Engineer: A lone phenylalanine is the only aromatic residue at this site on our target, a bacterial thioesterase. The binder is an antibody Fv.

The target sequence is: MSDSLIVYKGVAHPELCDVMGHMTTRHYIAMFDDASYHFLYTVFGWSGEQAKTDNRGWADVKHVIEYQDEVAAGDLLELRANFVKVGNKSITVSYSMFNLAKNQLAATLESTSVYFDTLNRKAIPLTESMQAQAKPYL

The starting design is: VH: QVELVQSGAEVKKPGESLKISCKGSGYTEVIPMIGWVRQAPGKGLEWMGEILPFFEFLEYSPSFQGQVTISADKSISTAYLQWSSLKASDTAMYYCARFEDVNDWIRYWGQGTLVTVSS VL: DIALTQPASVSGSPGQSITISCTGTSSDIRSGKVVSWYQQHPGKAPKLMIYEYKKLPSGVSNRFSGSKSGNTASLTISGLQAEDEADYYCSSVDNSDDGLVFGGGTKLTVL

Here is the predicted structure of the unmutated complex.
Amino acid sequence: MSDSLIVYKGVAHPELCDVMGHMTTRHYIAMFDDASYHFLYTVFGWSGEQAKTDNRGWADVKHVIEYQDEVAAGDLLELRANFVKVGNKSITVSYSMFNLAKNQLAATLESTSVYFDTLNRKAIPLTESMQAQAKPYL
Amino acid sequence: QVELVQSGAEVKKPGESLKISCKGSGYTEVIPMIGWVRQAPGKGLEWMGEILPFFEFLEYSPSFQGQVTISADKSISTAYLQWSSLKASDTAMYYCARFEDVNDWIRYWGQGTLVTVSS
Amino acid sequence: DIALTQPASVSGSPGQSITISCTGTSSDIRSGKVVSWYQQHPGKAPKLMIYEYKKLPSGVSNRFSGSKSGNTASLTISGLQAEDEADYYCSSVDNSDDGLVFGGGTKLTVL
Repeated sequence: MSDSLIVYKGVAHPELCDVMGHMTTRHYIAMFDDASYHFLYTVFGWSGEQAKTDNRGWADVKHVIEYQDEVAAGDLLELRANFVKVGNKSITVSYSMFNLAKNQLAATLESTSVYFDTLNRKAIPLTESMQAQAKPYL
Repeated sequence: QVELVQSGAEVKKPGESLKISCKGSGYTEVIPMIGWVRQAPGKGLEWMGEILPFFEFLEYSPSFQGQVTISADKSISTAYLQWSSLKASDTAMYYCARFEDVNDWIRYWGQGTLVTVSS
Repeated sequence: DIALTQPASVSGSPGQSITISCTGTSSDIRSGKVVSWYQQHPGKAPKLMIYEYKKLPSGVSNRFSGSKSGNTASLTISGLQAEDEADYYCSSVDNSDDGLVFGGGTKLTVL
């Protein structure tokens, strides 16, 4: 394992799988979405509660997902994240879904998100503190 | 290849309305942030405002707040700049501008739309 | 509110180097992250020459370079050529109201 940040751990429970015993694509996406919340919280301290009190949110503008291997019922998944790019008002994050049972990469997500003021509904710059908090994960 | 194609030149009288357009193509990005820049004859560049169409995040320069309306139709990748009542001082070249991602530098420029407002 | 001050004009001879300055009224230029430079030939749309104060976009000659010191950004053109004659604008962001700002522009004349 590299120095990537672990942001989610999951199990391909049988109810997440189709009749062939393979996890369906909506559950790959659900796990990536969960991982993104954990990543934003770990790096920036951002969560739904801070969004309400601070009027700050993240708007996803682009997802590129590549499915590289099937995930079988009972497989253990570990999601890792790092920044690809940290812009003035946006971030691009790479998520990797690793199948521990098979020692293989199952899927990747590259996500671009915009930082915004939820009250005034406008894109806003990351603070200097946020820029510093992101650097270790580039 | 990202390309921005603007509507043609306009000759108008004071008090008339106008809506000019900027259509983007060359789609390696999902939804671009698009802005508008004014250049009065013989003058410099002035930022007017910007829109991120899908979320309708809209920002105006203080100098242009209430003077124009910026909008977009994301189904046809087109941004608009409109006036409800033109003034002679609105005579200028208007460029649409596309940022690289959601950043603060303009990577792509439209060809410009000359608006002339005179009696 | 940020104001970006550029000289009104600069001139140079072919083959020489010239520098155009852009001085802000705030600390935004110090980081360089939002500083950019544009070239505009008469009757043409502007073209991005420098972003993040020193980076060149694909397709821009390495005769163009950017730097900063304190609250001043600089655009340098080496090996000056006749086609470099144009107006040059710097740009930055006003952190207080998050608005994009252009400098007043510098007319470069190649003698």

Analyst: Every structure and binding change here is a computed prediction, with nothing measured at the bench. Numbering runs sequentially along each chain, without an antibody scheme.

Engineer: With heavy-chain F55→H and V102→K, does the binder become less sticky?

Analyst: The starting design has no reliable placement on the target, so the old contacts are unknown. Yes, it is predicted to be less sticky, and both mutations are dropped. The mutant has no settled position either, so contacts offer no explanation.

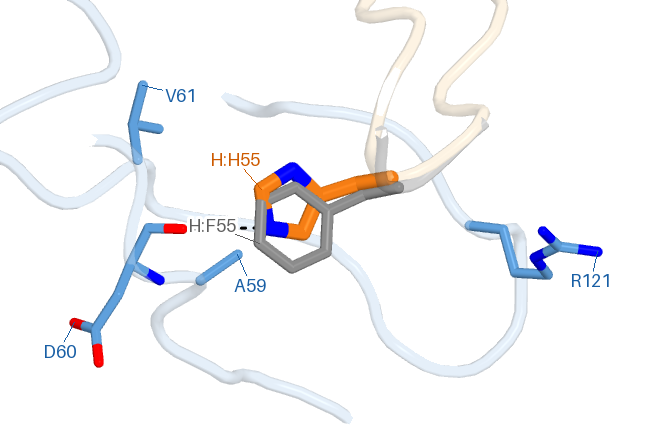
Heavy-chain F55→H near target A59, D60, V61 and R121, with the old side chain gray, the new one orange and target residues blue. Dashes in these pictures mark polar contacts in a single prediction; the text counts only contacts that most of the models share.

Engineer: Would heavy-chain F57→E make a stronger or a weaker candidate?

Analyst: The partners of F57 are likewise unknown. Weaker, the prediction suggests, so the starting design stays. The glutamate's placement is too uncertain to say why.

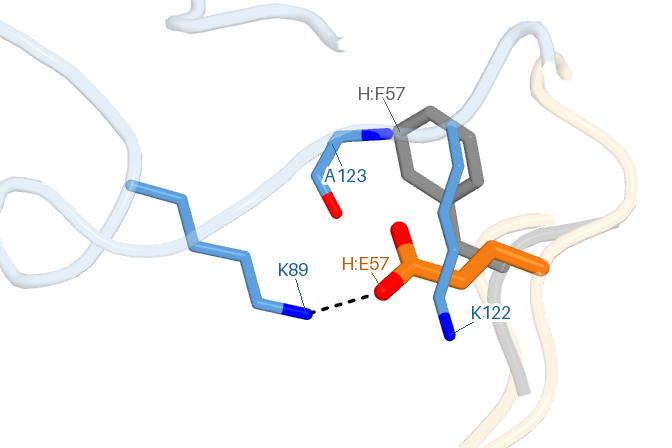
Heavy-chain F57→E near target K89, K122 and A123, with the old binder laid onto the new pose.

Engineer: If heavy-chain V102→D and light-chain D98→N were made, would binding suffer?

Analyst: Neither old residue has known contacts. No, predicted binding improves greatly, making this the best design so far. In CDR-H3, D102 hydrogen-bonds to the backbone of target N88, K89 and S90 and to the S90 side chain, while its own backbone bonds to N88. A carboxylate can accept bonds from several backbone amides, which valine's side chain cannot. Light-chain N98 makes no lasting contact, so D102 is the likelier cause, though neither mutation is tested alone.

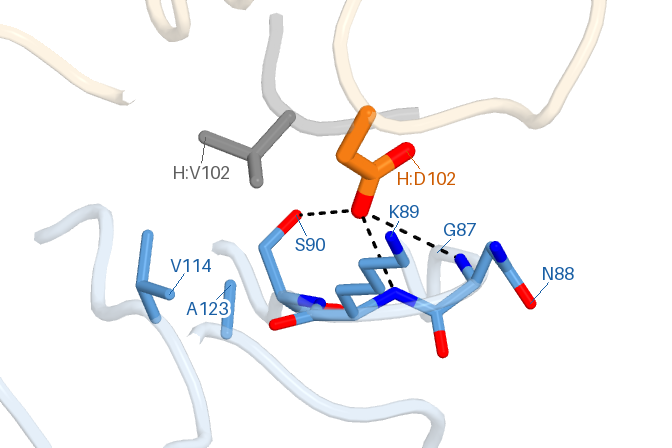
Heavy-chain V102→D with target G87, N88, K89 and S90.

Engineer: Does light-chain N95→R make the binder less sticky?

Analyst: N95 has no regular target partner. No, the mutant is modelled as about equally sticky and is not kept. Arginine forms a salt bridge with target E128, on a helix, but perhaps the cost of immobilizing a long side chain cancels the gain.

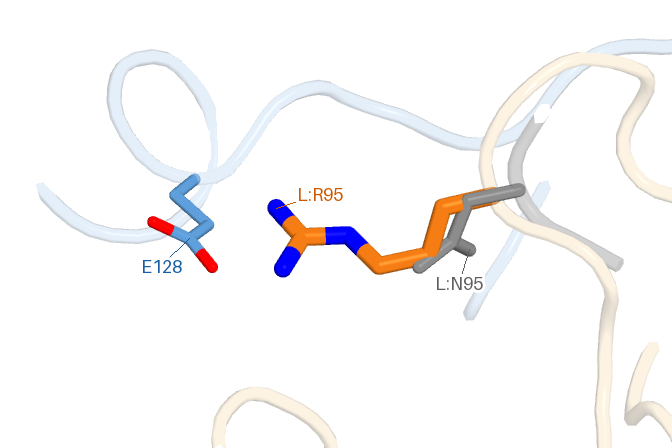
Light-chain N95→R with target E128.

Engineer: Is a mutant with heavy-chain E50→K, L58→N and D102→S plus light-chain D97→L stronger or weaker?

Analyst: E50 forms a salt bridge with target K89, L58 pairs backbones with target R121, D102 holds the target's N88 loop, and D97 grazes target K122. Much weaker, by prediction, so all are discarded. No dependable pose remains. Lysine may repel K89 and serine may lose the loop, but their effects cannot be separated.

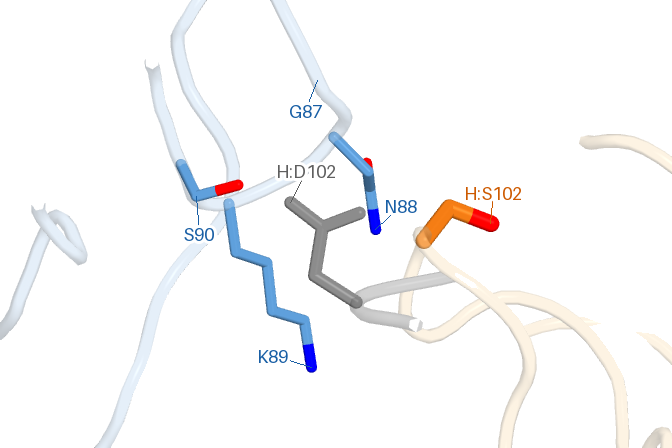
Heavy-chain D102→S laid onto the earlier pose, with target G87, N88, K89 and S90.

Engineer: Would binding suffer with heavy-chain F57→D?

Analyst: F57, in CDR-H2, lies against target A59, V114, R121, K122, A123 and that lone phenylalanine, F116. Yes, computed binding suffers, so F57 stays. Aspartate touches K122 and bonds to the A123 backbone, but loses the other partners, and the heavy-chain E50 salt bridge disappears. A small charged group probably cannot replace a ring on this largely nonpolar patch.

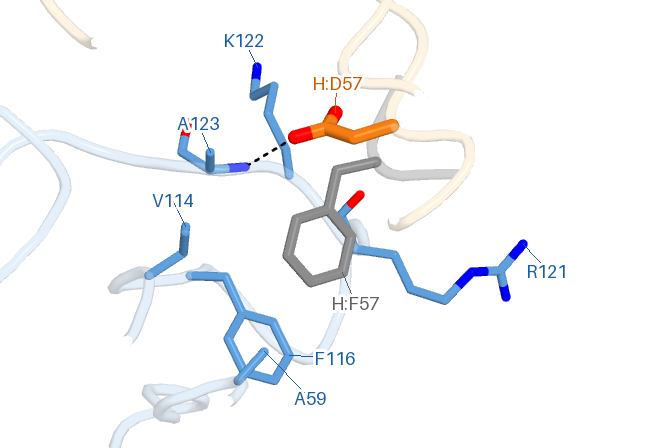
Heavy-chain F57→D with target V114, F116, K122 and A123.

Engineer: With heavy-chain F55→Y, F57→L, D101→V and N103→T, is the binder less sticky?

Analyst: F55 rests on target A59, D60 and V61, and F57 covers its patch. D101 forms a salt bridge with target K85, and N103 brushes target N88. Yes, far less sticky in the prediction, and nothing is kept. The binder shifts. Y55 bonds to the D60 backbone, but L57 reaches less of the patch, V101 trades its salt bridge for target V61, V114 and S90, and T103 only skims K85. Heavy-chain D102 also loses bonds to N88. No single mutation can be blamed.

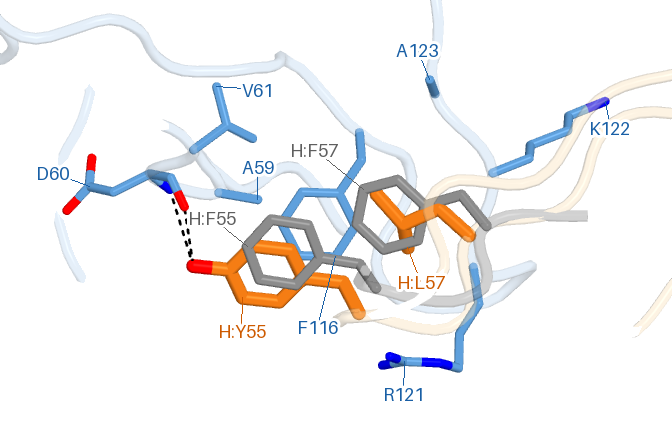
Heavy-chain F57→L and F55→Y with target A59, D60, F116 and R121.

Engineer: Would heavy-chain F57→V be a stronger or a weaker candidate?

Analyst: The ring spans the patch around target F116. Far weaker, it seems from the model, so it is rejected. The binder has no convincing placement, plausibly because valine is too short to cover that surface.

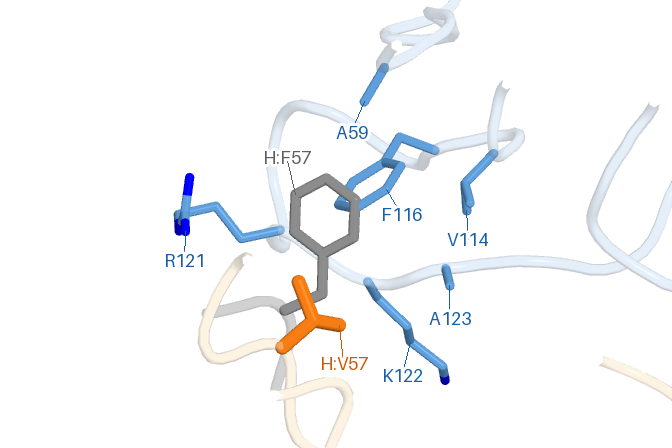
Heavy-chain F57→V with target A59, V114, F116 and A123.

Engineer: If heavy-chain I31→M were made, would binding suffer?

Analyst: I31, in CDR-H1, sits against target T112 and V114. Yes, predicted binding suffers badly, and isoleucine stays. The pose becomes uncertain. Both residues are hydrophobic, so a compact, branched shape may be what matters.

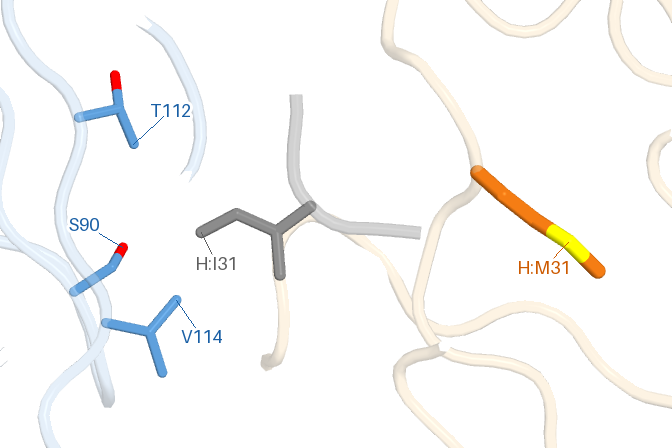
Heavy-chain I31→M laid onto the earlier pose, with target S90, T112 and V114.

Engineer: Does heavy-chain F55→Y alone leave the binder less sticky?

Analyst: F55 touches target A59, D60 and V61, and its backbone bonds to target R121. No, it is predicted to be stickier, and becomes the best design so far. Tyrosine keeps those contacts and adds a hydrogen bond to the D60 backbone, while heavy-chain F54 now reaches V61. The hydroxyl probably satisfies a free backbone group on that strand, a benefit apparently masked in the earlier combination.

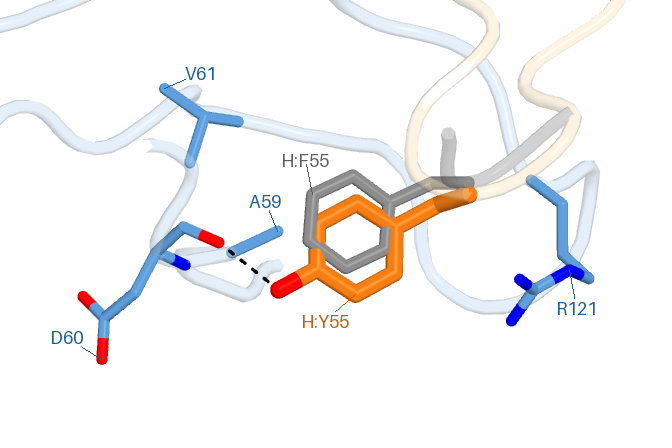
Heavy-chain F55→Y with target A59, D60, V61 and R121.

Engineer: Take heavy-chain P32→N and F54→L with light-chain V34→Y and L56→R. Stronger or weaker?

Analyst: Only F54 consistently touches the target, at V61. Stronger, the model suggests, and this is now the best design so far. L54 keeps that contact, and the other new residues find no steady partner. Heavy-chain V30 and I31 also meet V61, and heavy-chain L58 regains its backbone bond with target R121. The loops may sit better, but the credit belongs to the set.

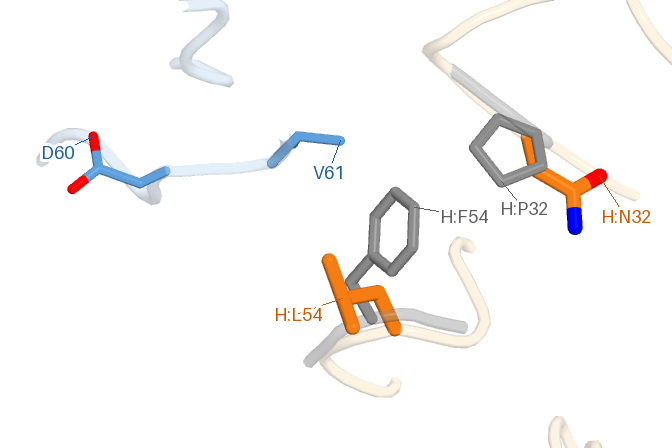
Heavy-chain F54→L and P32→N with target D60 and V61.

Engineer: Would binding suffer under heavy-chain W105→Y and light-chain N95→R?

Analyst: Neither old residue has a stable target contact. Yes, modelled binding suffers, so neither mutation is kept. R95 bonds to target N88 and leans on target P125, while heavy-chain D102 and D104 each lose a bond to N88. Arginine may compete for that residue here, but it is about neutral alone in the earlier design, so W105→Y could matter too.

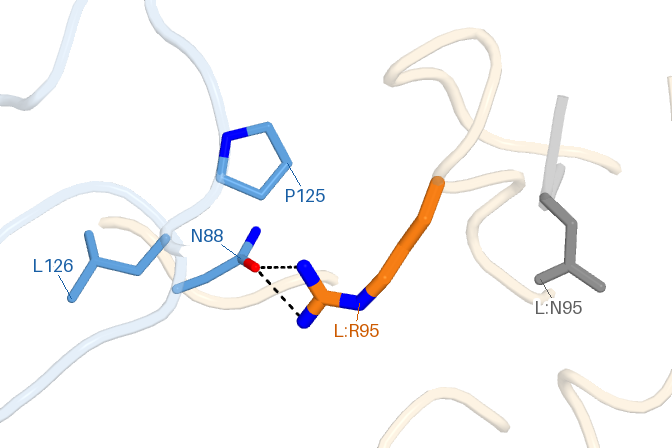
Light-chain N95→R near target N88, P125 and L126, with the old binder laid onto the new pose.

Engineer: With heavy-chain F57→V, D101→F, D102→L and D104→G, does stickiness fall?

Analyst: F57 covers the target's F116 patch, and the aspartates engage its K85 and N88 loop. Yes, predicted stickiness falls sharply, and the mutant is dropped. No trustworthy pose survives. F57→V is already damaging alone, so the cost of removing the aspartates is unclear.

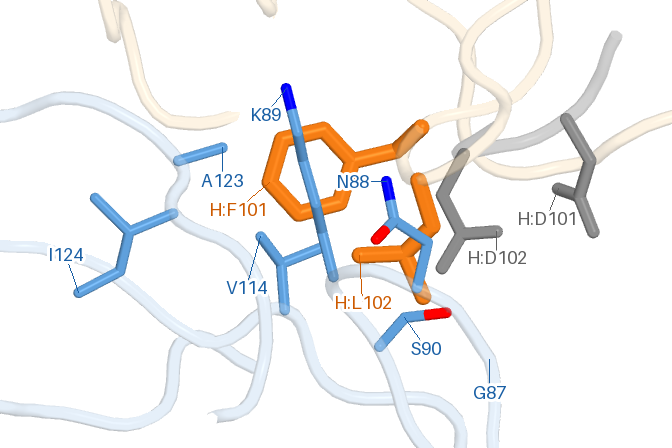
Heavy-chain D102→L and D101→F laid onto the earlier pose, with target G87, N88, K89 and S90.

Engineer: Is heavy-chain L58→F a stronger or a weaker candidate?

Analyst: L58 bonds backbone to backbone with target R121. Much weaker, as computed, so leucine remains. Phenylalanine merely brushes target R121 and K122, and the bond is gone. Its bulk may displace the backbone.

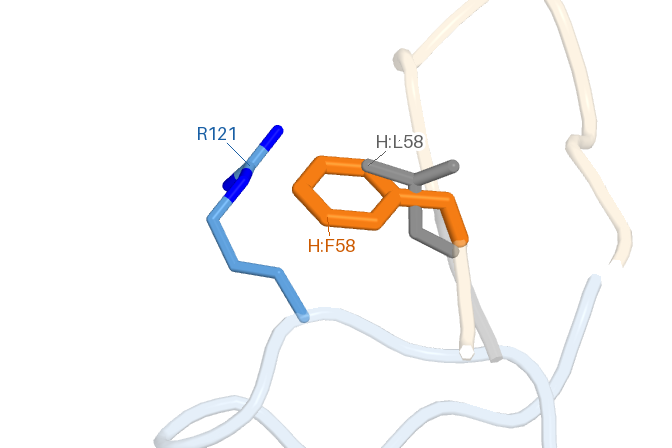
Heavy-chain L58→F with target R121.

Engineer: If heavy-chain M33→Y and D104→E were made, would binding suffer?

Analyst: M33 grazes target K89, and D104 hydrogen-bonds to target N88. Yes, binding is expected to suffer, and both are set aside. Y33 reaches target A123, but E104 touches N88 without bonding, and heavy-chain L58 and D102 lose their backbone bonds to target R121 and N88. Either larger side chain might nudge the loops out of line.

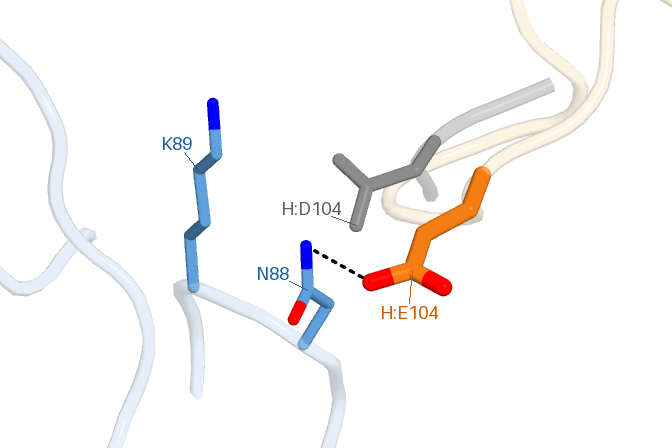
Heavy-chain D104→E with target N88 and K89.

Engineer: Is the binder less sticky with heavy-chain L58→P?

Analyst: L58 has that backbone bond to target R121. Yes, far less sticky by prediction, so it is not adopted. Proline scarcely meets target R121 and K122, and heavy-chain F57 slips off target A59 and V114. A new salt bridge from heavy-chain E59 to target K89 does not compensate. Proline lacks an amide hydrogen and restricts the chain, so, like phenylalanine, it probably spoils the backbone pairing.

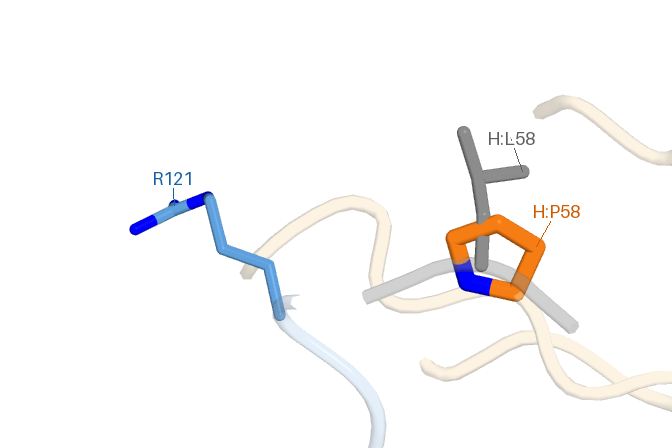
Heavy-chain L58→P with target R121.

Engineer: Would light-chain V93→A be stronger or weaker?

Analyst: V93 has no persistent target contact. Neither; the predictions look equivalent, and valine stays. Alanine also finds no partner, which probably explains the tie.

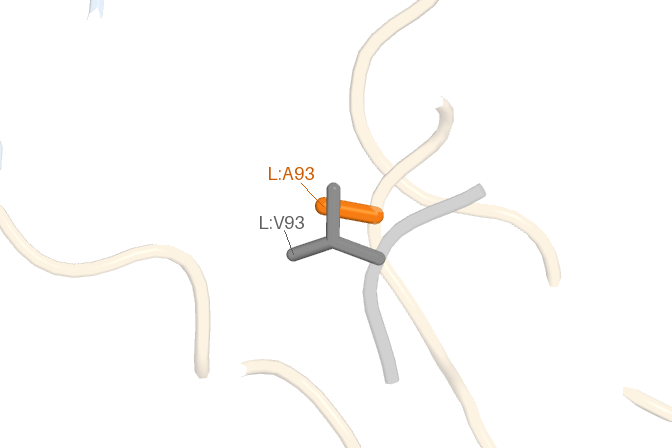
Light-chain V93→A, with no target residue close enough to draw.

Engineer: Which design is best overall?

Analyst: The one carrying heavy-chain P32→N, F54→L, F55→Y and V102→D with light-chain V34→Y, L56→R and D98→N. It is predicted to bind far better than the start, with a confidently modelled interface.

Its sequence is: VH: QVELVQSGAEVKKPGESLKISCKGSGYTEVINMIGWVRQAPGKGLEWMGEILPLYEFLEYSPSFQGQVTISADKSISTAYLQWSSLKASDTAMYYCARFEDDNDWIRYWGQGTLVTVSS VL: DIALTQPASVSGSPGQSITISCTGTSSDIRSGKYVSWYQQHPGKAPKLMIYEYKKRPSGVSNRFSGSKSGNTASLTISGLQAEDEADYYCSSVDNSDNGLVFGGGTKLTVL

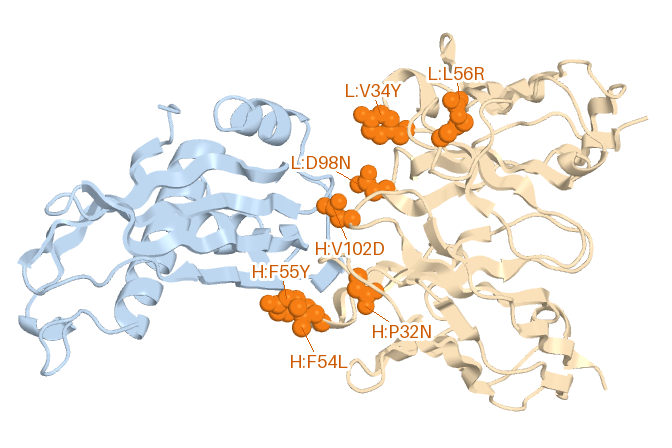
The final complex, with the target pale blue, the binder pale orange and side chains that differ from the start as orange spheres.

Engineer: What does this target want from a binder?

Analyst: The predictions favor a heavy-chain interface that combines nonpolar packing with bonds to the target's backbone. On the target's strands, they favor heavy-chain F57 over V114 and F116, heavy-chain Y55 bonding to D60, and heavy-chain L58 pairing with R121. Aliphatic heavy-chain V30, I31, L52 and L54 cover the surface around target V61, T112 and V114.

At the target's N88 loop, they favor short acidic side chains, with heavy-chain D102 gripping the backbone and D104 alongside. Heavy-chain E50 and D101 supply negative charges opposite target K89 and K85.

They disfavor small or charged replacements for heavy-chain F57, methionine at heavy-chain 31, and phenylalanine or proline at heavy-chain 58. They also warn against combinations that gain new contacts while giving up established bonds to target N88 or R121.